Scientist: The target is a putative zinc ribbon domain-containing protein from Flavobacteriaceae.

Target, its residues unprefixed: MKPVICQSCGLPFTIEISGTNRDGSKNMDYCINCFKNGEFVDHSLSLHELEIKLLEMAEIHNEISLEEAQQIIRILPDLKRWKMSSI

Starting antibody Fv, numbered sequentially along its heavy (H:) and light (L:) chains: VH: QVQLVQSGAEVKKPGASVKVSCKASGYSEYNLILNWMRQAPGQGLEWMGWIDRNSGETTYADKFQGRVTFTLDTSISTAYMELSRLRSDDTAVYYCAREFAFDPTGNTYINIWGQGTLVTVSS VL: DVVMTQSPLSLPVTLGQPASISCRSSQSLVDSDGDSQLHWYLQKPGQSPQLLIYLASDRFSGVPDRFSGSGSGTDFTLKISRVEAEDVGVYYCMQNLEDTYTFGQGTKLEIK

Co-folded model of the target and the binder:
């Protein structure tokens, strides 16, 4: 099964680390780090803050490459969470 | 930067086996699929298969089915490719490479490659 | 059993001139979303391959805009609008439809 992309942070995840709805069922739009109990974990997160976090993952924590982080940043405005707030 | 660091060059005789290691630098829960490729001297790239780093599920290219095995040691963030019953035409540089997802459709792409491991098979 | 065929296999080019590389698959590479699962890699001398273009036409981050990809289904083209010395290497198309992968034979780009 191909991984899905979290529609908040842009990072890939599998069903084991999916977000959760209010009723405890799995939410396949968002990962567990972004969405729990039917709510975003960080309601006030901005795209700018998220871009900074992605760059830190690449340059400080070596979790993703810089090129991967930059590619994710390019698509963030098109993700479900951010597309709605930019309208 | 994320790096994939492979074990050093090897010289083997026909009939032997070789085991190449591939270690991811740093922590990475995002290394979901690891691919193995090889490239004979002066030749093009050849896909050998992939391993799912979460489940351990493997897919081998038909040409290598029965001779290649991919395994993991997750405690040290290391994957292994073992090729058995070596022949002289198995002389090649062997690469590991990871897939990553970075577009809204959820497609994955091979974008980070190890430095390569030369395996020479000669009598 | 997808066969990927590149042409030309050798491509000498004068600095500053355009270059074009063709890739043909033996069967359609269109997935269920309508995307062509065809990608382009460059292997510079002495280096591991690097991703240039994914899904036939999308440039990967950090790739100069003089690189462009086009095509759909079975016929694909990589173009370099103005060849630079750093573009020397072997170019591969690669398909990954249905989770099995096939590279083309490679096109060696050289400066005349």
């Amino acid at each position: 099964m191909k991984p899905v992309i979290c529609q908040s942070c842009g990072l890939p995840f599998t069903i084991e680390i999916s977000g959760t709805n209010r009723d405890g069922s799995k939410n396949m739009d968002y990962c567990i780090n972004c969405f729990k109990n039917g709510e975003f974990v960080d309601h006030s997160l901005s795209l700018h803050e998220l871009e900074i976090k992605l760059l830190e993952m690449a340059e400080i924590h070596n979790e993703i490459s810089l090129e991967e982080a930059q590619q994710i940043i390019r698509i963030l405005p098109d993700l479900k969470r951010w597309k709605m707030s930019s309208i | 930067q994320v790096q994939l660091v492979q074990s050093g060059a090897e010289v083997k005789k026909p009939g032997a086996s070789v085991k190449v290691s591939c270690k991811a630098s740093g922590y990475s829960e995002y290394n979901l699929i690891l691919n193995w490729m090889r490239q004979a001297p002066g030749q093009g790239l050849e896909w050998m298969g992939w391993i799912d780093r979460n489940s351990g599920e493997t897919t081998y290219a038909d040409k290598f089915q029965g001779r290649v095995t991919f395994t993991l040691d997750t405690s040290i963030s290391t994957a292994y490719m073992e090729l058995s019953r070596l022949r002289s035409d198995d002389t090649a540089v062997y690469y590991c490479a990871r897939e990553f997802a970075f577009d809204p459709t959820g497609n994955t792409y091979i974008n980070i490659w190890g430095q390569g491991t030369l395996v020479t098979v000669s009598s | 059993d997808v066969v990927m065929t590149q042409s030309p296999l050798s491509l000498p080019v004068t600095l500053g001139q355009p270059a074009s590389i063709s890739c043909r698959s033996s069967q359609s590479l269109v997935d269920s979303d309508g995307d062509s699962q065809l990608h382009w890699y460059l292997q510079k001398p002495g280096q591991s391959p690097q991703l240039l273009i994914y899904l036939a036409s999308d440039r990967f981050s950090g790739v100069p805009d003089r690189f462009s990809g086009s095509g759909s289904g079975t016929d694909f083209t990589l173009k370099i609008s103005r060849v630079e010395a750093e573009d020397v290497g072997v170019y591969y198309c690669m398909q990954n439809l249905e989770d099995t992968y096939t590279f083309g034979q490679g096109t060696k780009l050289e400066i005349k």

All structures and outcomes here are computed predictions, not laboratory measurements.

What does H:Arg98Tyr/L:Arg59Asp do?

Colleague: Computed binding drops sharply. H:Arg98 forms a salt bridge with Glu68, while L:Arg59 only grazes Gln71 and Arg74. The variant has no reliable pose. Leaving Glu68 without its positive partner is a plausible cause, though either mutation could contribute.

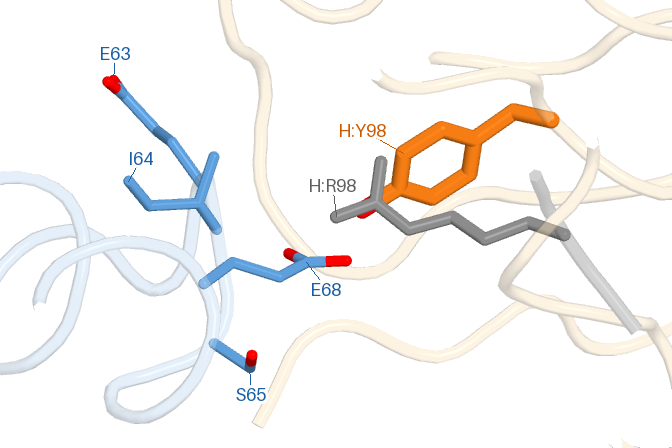
H:Arg98Tyr near Glu68, with the old side chain gray, the new one orange and target residues blue. Here and below, any dashes link polar atoms that lie close in one sampled model; some don't hold up in repeat predictions, and the text doesn't count them.

Scientist: And H:Tyr30Ala/L:Ser61Lys?

Colleague: It comes out behind in the prediction. The parent's H:Tyr30 lies against Leu11, Pro12, Met57, Glu63 and Ile64, and L:Ser61 hydrogen-bonds to Gln70. Alanine probably cannot cover that largely nonpolar patch, but the variant's placement is uncertain.

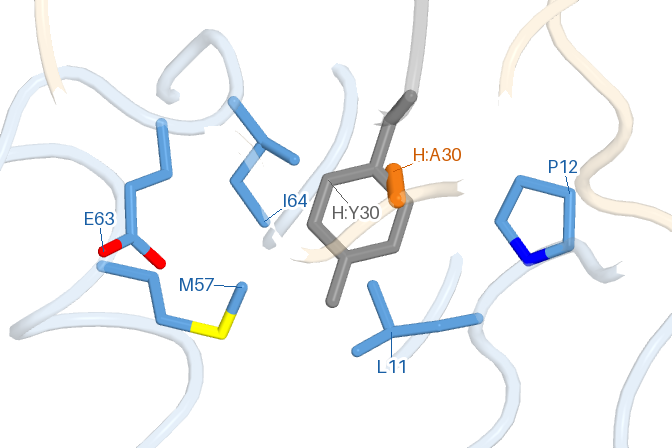
H:Tyr30Ala beside Leu11, Pro12, Met57 and Ile64.

Scientist: What about H:Ser28Phe/H:Pro104Leu/L:Phe60His?

Colleague: The modelled interface improves, making this the parent. In CDR-H1, H:Phe28 trades serine's hydrogen bond to the Glu63 backbone for packing against Leu11, Met57 and Glu63. In CDR-H3, H:Leu104 keeps Ile75 and reaches Leu79. L:His60 gives up contact with Glu67 and Gln71, while L:Asp31 and L:Asp33 gain salt bridges to Lys2. More buried nonpolar surface may help, but no single mutation can take the credit.

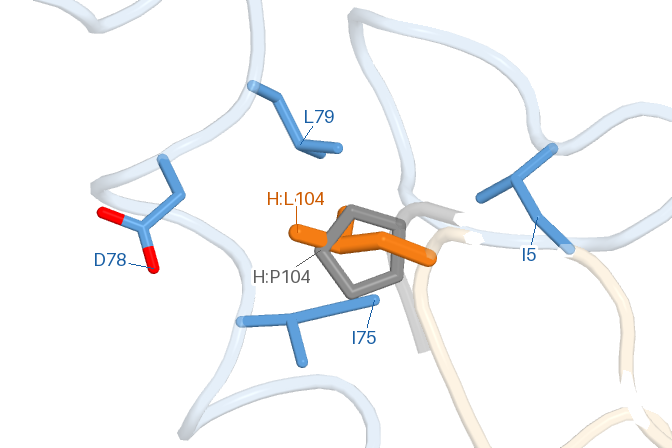
H:Pro104Leu beside Ile75, Asp78 and Leu79.

Scientist: How does H:Phe28Arg/H:Leu104Pro/H:Thr105Tyr fare?

Colleague: The calculation strongly disfavors it, and no dependable pose emerges. It replaces both hydrophobic side chains just gained and adds bulk where H:Thr105 skims Lys2 and Pro3. Any of these could hurt.

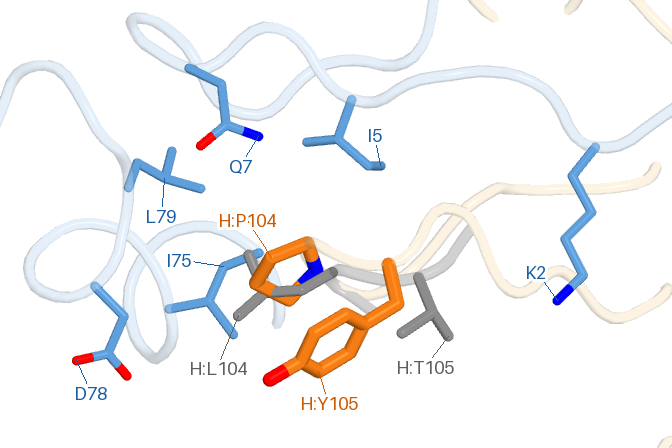
H:Leu104Pro/H:Thr105Tyr near Lys2, Ile75 and Leu79.

Scientist: And H:Thr105Asn alone?

Colleague: Computed binding goes up, and the mutation is kept. Threonine brushes Lys2 and Pro3, asparagine only Lys2. H:Asn31 gains contact with Thr14, but these small changes don't clearly explain the gain.

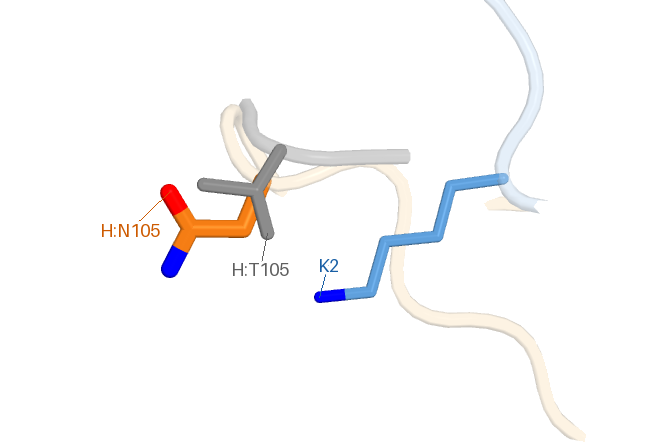
H:Thr105Asn near Lys2.

Scientist: What happens with H:Asn111Ser?

Colleague: The prediction is about level, so the parent stays. Asparagine hydrogen-bonds to Glu68, which the shorter serine hardly reaches. That bond seems dispensable here.

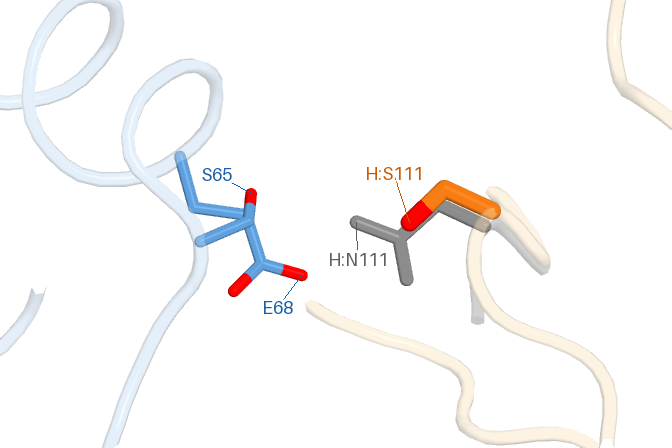
H:Asn111Ser near Ser65 and Glu68.

Scientist: What about H:Phe28Met/L:Gln37Asp?

Colleague: The modelled interface deteriorates badly. H:Phe28 rests against Leu11, Met57, Glu63 and Ile64, whereas methionine finds no lasting contact. The light-chain mutation loses only a faint touch on Lys2. The patch may prefer a rigid ring to a flexible chain, though the mutations aren't separated.

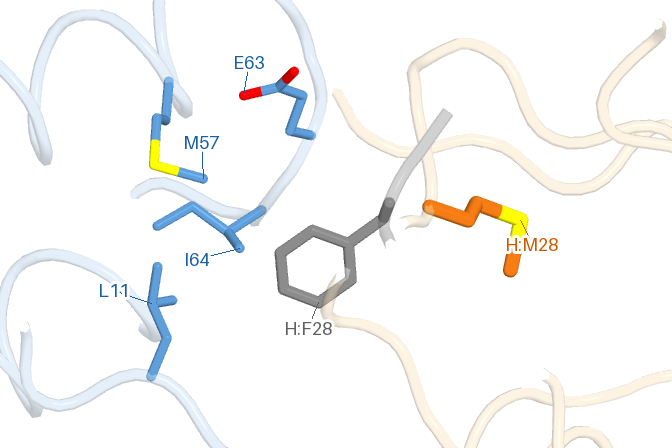
H:Phe28Met beside Leu11, Met57, Glu63 and Ile64.

Scientist: And L:Asp33Asn?

Colleague: Computed binding goes down. This CDR-L1 aspartate forms a salt bridge with Lys2, while asparagine makes no stable contact. The two are similar in size, so the charge is probably what matters.

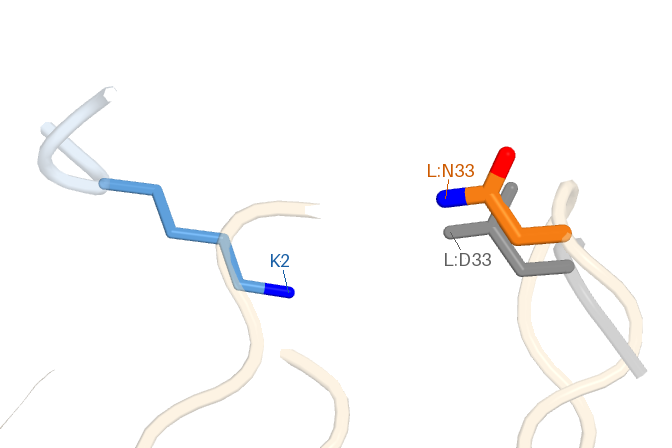
L:Asp33Asn near Lys2.

Scientist: How about H:Leu104Tyr?

Colleague: It is disfavored by the calculation. Leucine sits against Ile75 and Asp78 on a target helix, while tyrosine shifts to Leu79. A compact, branched side chain seems to fit that surface better than a long aromatic one.

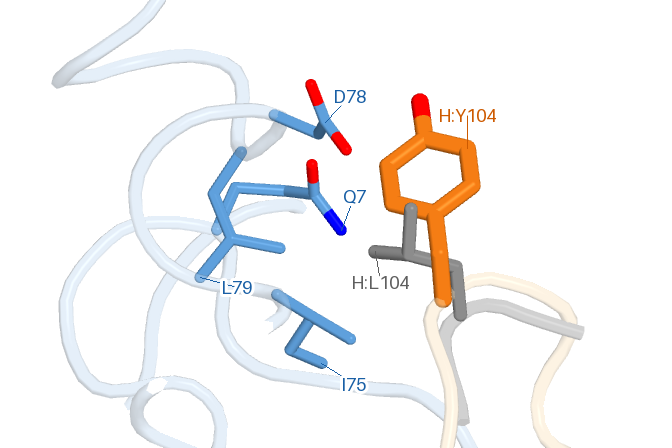
H:Leu104Tyr beside Ile75, Asp78 and Leu79.

Scientist: What does H:Asn107Glu/L:Asp31Tyr do?

Colleague: It falls far behind in the prediction. In the parent, Lys2 hydrogen-bonds to H:Asn107 and forms a salt bridge with L:Asp31. Neither replacement holds on, and the L:Asp33 bridge goes too. The new glutamate doesn't compensate, suggesting that the charge must be placed precisely.

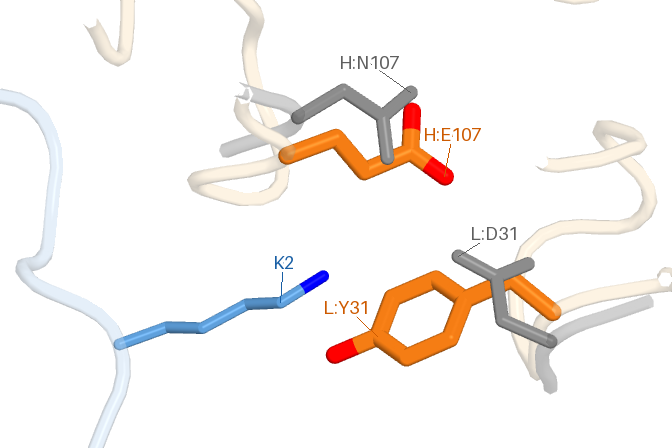
H:Asn107Glu/L:Asp31Tyr near Lys2.

Scientist: And H:Asp52Ser/H:Arg98Met?

Colleague: Computed binding falls steeply, leaving no trustworthy pose. H:Asp52 scarcely meets Thr14, whereas H:Arg98 pairs with Glu68. Methionine is long but uncharged, so, as with tyrosine there, the missing salt bridge is the likelier cause.

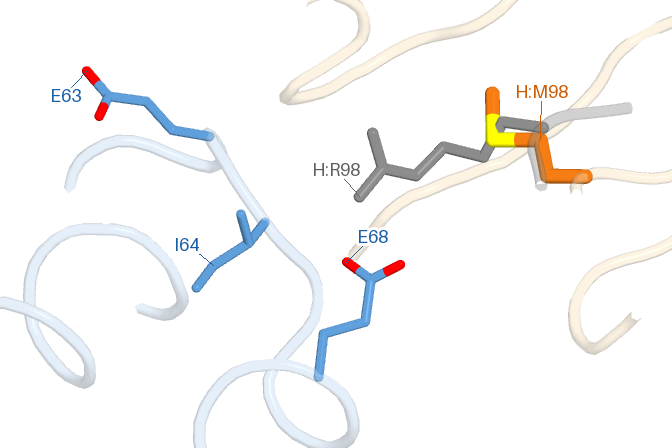
H:Arg98Met near Glu63, Ile64 and Glu68.

Scientist: What about H:Asn31Ser/H:Leu104Phe?

Colleague: The modelled interface deteriorates. H:Asn31 makes a backbone hydrogen bond with Pro12 and lies against Phe13 and Thr14, none of which serine retains. Phenylalanine only skims Ile5 and Ile75, losing leucine's fit against the helix. That echoes the tyrosine result, though both mutations may cost something.

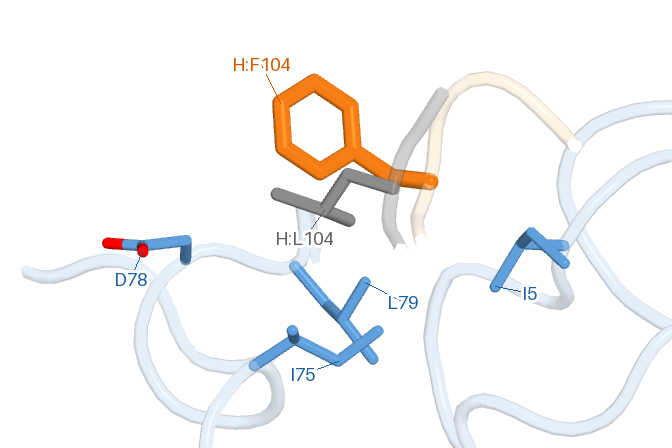
H:Leu104Phe near Ile5, Ile75 and Asp78.

Scientist: How does H:Arg98Lys fare?

Colleague: It comes out ahead in the prediction and becomes the parent. Lysine preserves the Glu68 salt bridge, which tyrosine and methionine cannot form. Nearby, H:Phe100 gains packing against Gln71 and H:Phe102 a backbone hydrogen bond to it, while H:Asn31 leaves Thr14 and bonds to the Glu63 backbone. Perhaps the smaller charged group lets the loops settle better.

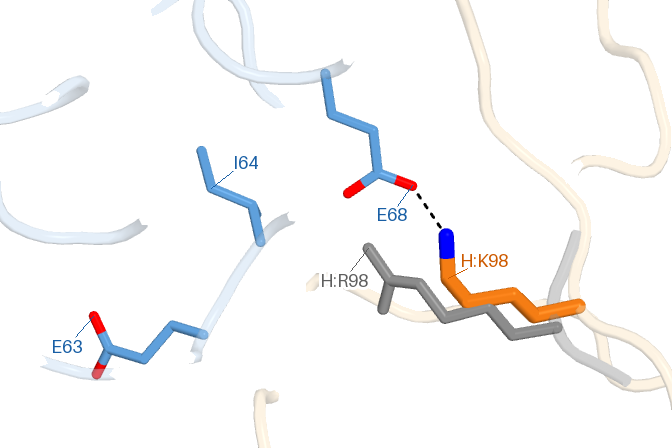
H:Arg98Lys near Glu63, Ile64 and Glu68.

Scientist: And H:Leu104Phe/H:Gly106Asp?

Colleague: That variant is heavily disfavored by the calculation and cannot be placed with confidence. The parent's leucine covers Ile75, Asp78 and Leu79, while H:Gly106 passes close to Lys2, Pro3 and Ile5. Beyond another aromatic misfit, replacing glycine may crowd or strain the loop.

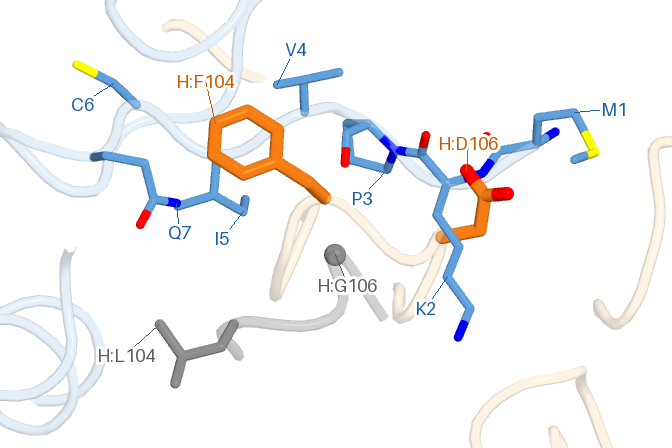
H:Leu104Phe/H:Gly106Asp laid onto the parent's pose, near Lys2, Pro3 and Ile5.

Scientist: What happens with H:Phe102Met?

Colleague: Computed binding declines. Methionine still rests on Gln71, but the backbone hydrogen bond disappears, and H:Leu104 loses Asp78 and Leu79. The ring may help hold CDR-H3 in shape.

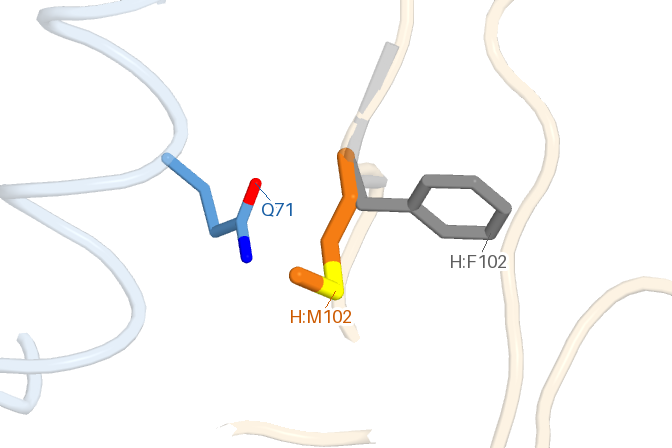
H:Phe102Met beside Gln71.

Scientist: How about H:Asn54Arg/H:Phe100Ile/L:Ser61Val?

Colleague: The modelled interface deteriorates markedly. H:Phe100 spans Glu68, Gln71 and Ile72, but isoleucine reaches only Glu68, and H:Phe28 also loses Leu11, Met57 and Ile64. H:Arg54 keeps the hydrogen bond to Thr14, and L:Val61 remains marginal at Glu67. That points to the lost ring, without isolating it.

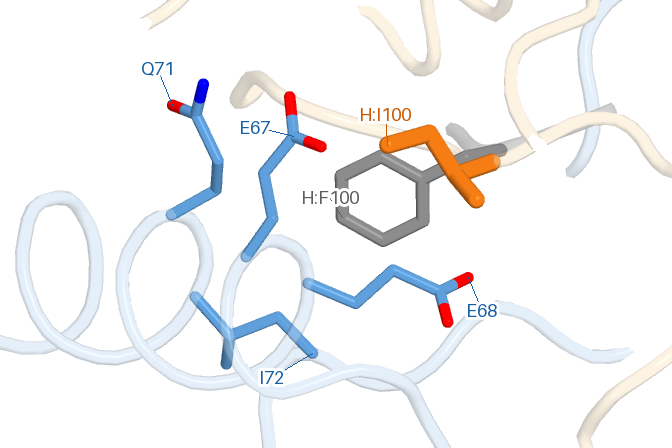
H:Phe100Ile beside Glu68, Gln71 and Ile72.

Scientist: And H:Asn31Pro?

Colleague: The prediction puts it behind the parent. Proline nestles against Pro12, Phe13, Thr14 and Ile17 but loses the hydrogen bond to the Glu63 backbone. Neighboring H:Tyr30 lets go of Ile17, Cys31 and Asn33, so the new packing apparently costs more than it brings.

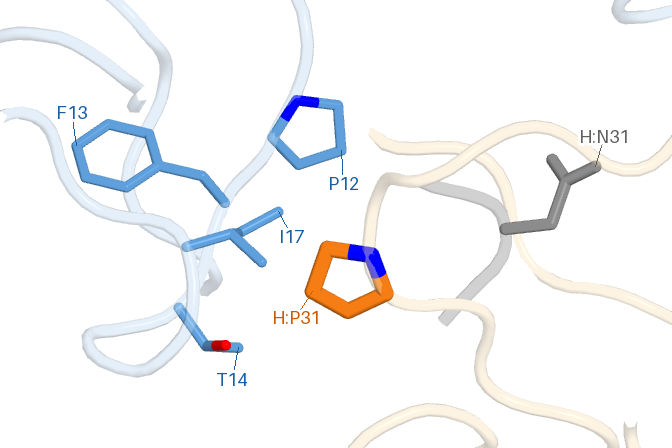
H:Asn31Pro near Pro12, Phe13, Thr14 and Ile17, with the parent laid onto the variant's pose.

Scientist: What does H:Asp52Asn/H:Asn111Ser do?

Colleague: The calculation favors it, and both mutations are kept. H:Asn52 still only grazes Thr14, and H:Ser111 this time retains the hydrogen bond to Glu68. Elsewhere, H:Gln1 gains a backbone hydrogen bond with Ala58 and packing against Ser65 and Leu66. The serine alone is neutral in an earlier parent, and the local contacts don't explain this gain.

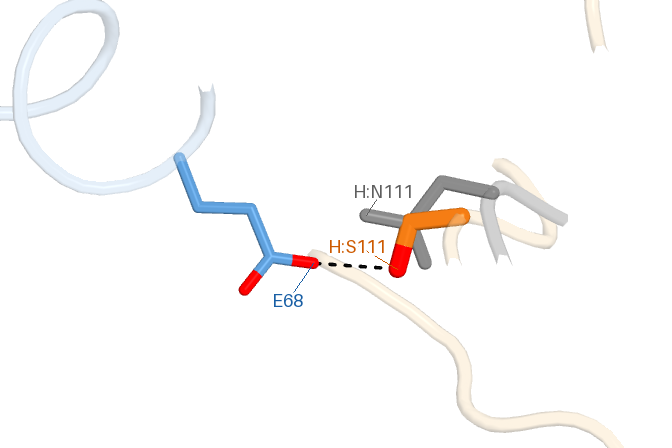
H:Asn111Ser beside Glu68.

Scientist: Which design is best overall?

Colleague: That one, far ahead of the start in the prediction. It carries H:Ser28Phe/H:Asp52Asn/H:Arg98Lys/H:Pro104Leu/H:Thr105Asn/H:Asn111Ser/L:Phe60His.

Its sequence: VH: QVQLVQSGAEVKKPGASVKVSCKASGYFEYNLILNWMRQAPGQGLEWMGWINRNSGETTYADKFQGRVTFTLDTSISTAYMELSRLRSDDTAVYYCAKEFAFDLNGNTYISIWGQGTLVTVSS VL: DVVMTQSPLSLPVTLGQPASISCRSSQSLVDSDGDSQLHWYLQKPGQSPQLLIYLASDRHSGVPDRFSGSGSGTDFTLKISRVEAEDVGVYYCMQNLEDTYTFGQGTKLEIK

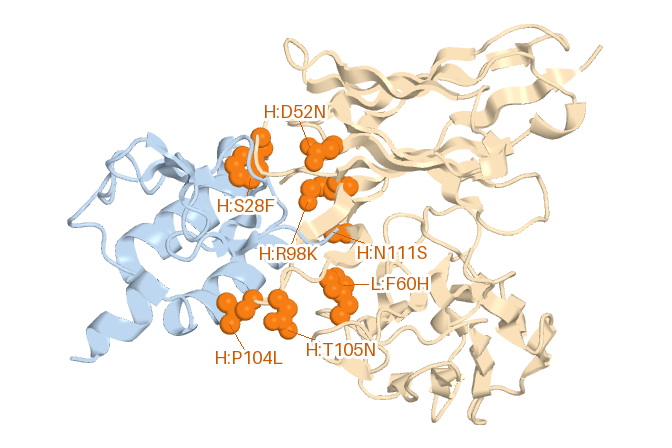
The final complex, with the target pale blue, the binder pale orange and side chains that differ from the start as orange spheres.

Scientist: So what does this target want from a binder?

Colleague: The predictions favor aromatic rings, H:Phe28 and H:Tyr30, over the nonpolar patch around Leu11. Along the helix from Glu68 to Asp78, they favor H:Phe100, H:Phe102 and the branched, aliphatic H:Leu104. They also favor paired charges: H:Lys98, ahead of arginine, against Glu68, and L:Asp31 and L:Asp33 around Lys2, supported by H:Asn107.

They disfavor neutralizing those charges, giving up those rings, swapping H:Leu104 for an aromatic or replacing H:Asn31 with proline. Several of these preferences rest on combined mutations, so the clearest are those seen singly, including H:Lys98, H:Phe102, H:Leu104, H:Asn105 and L:Asp33.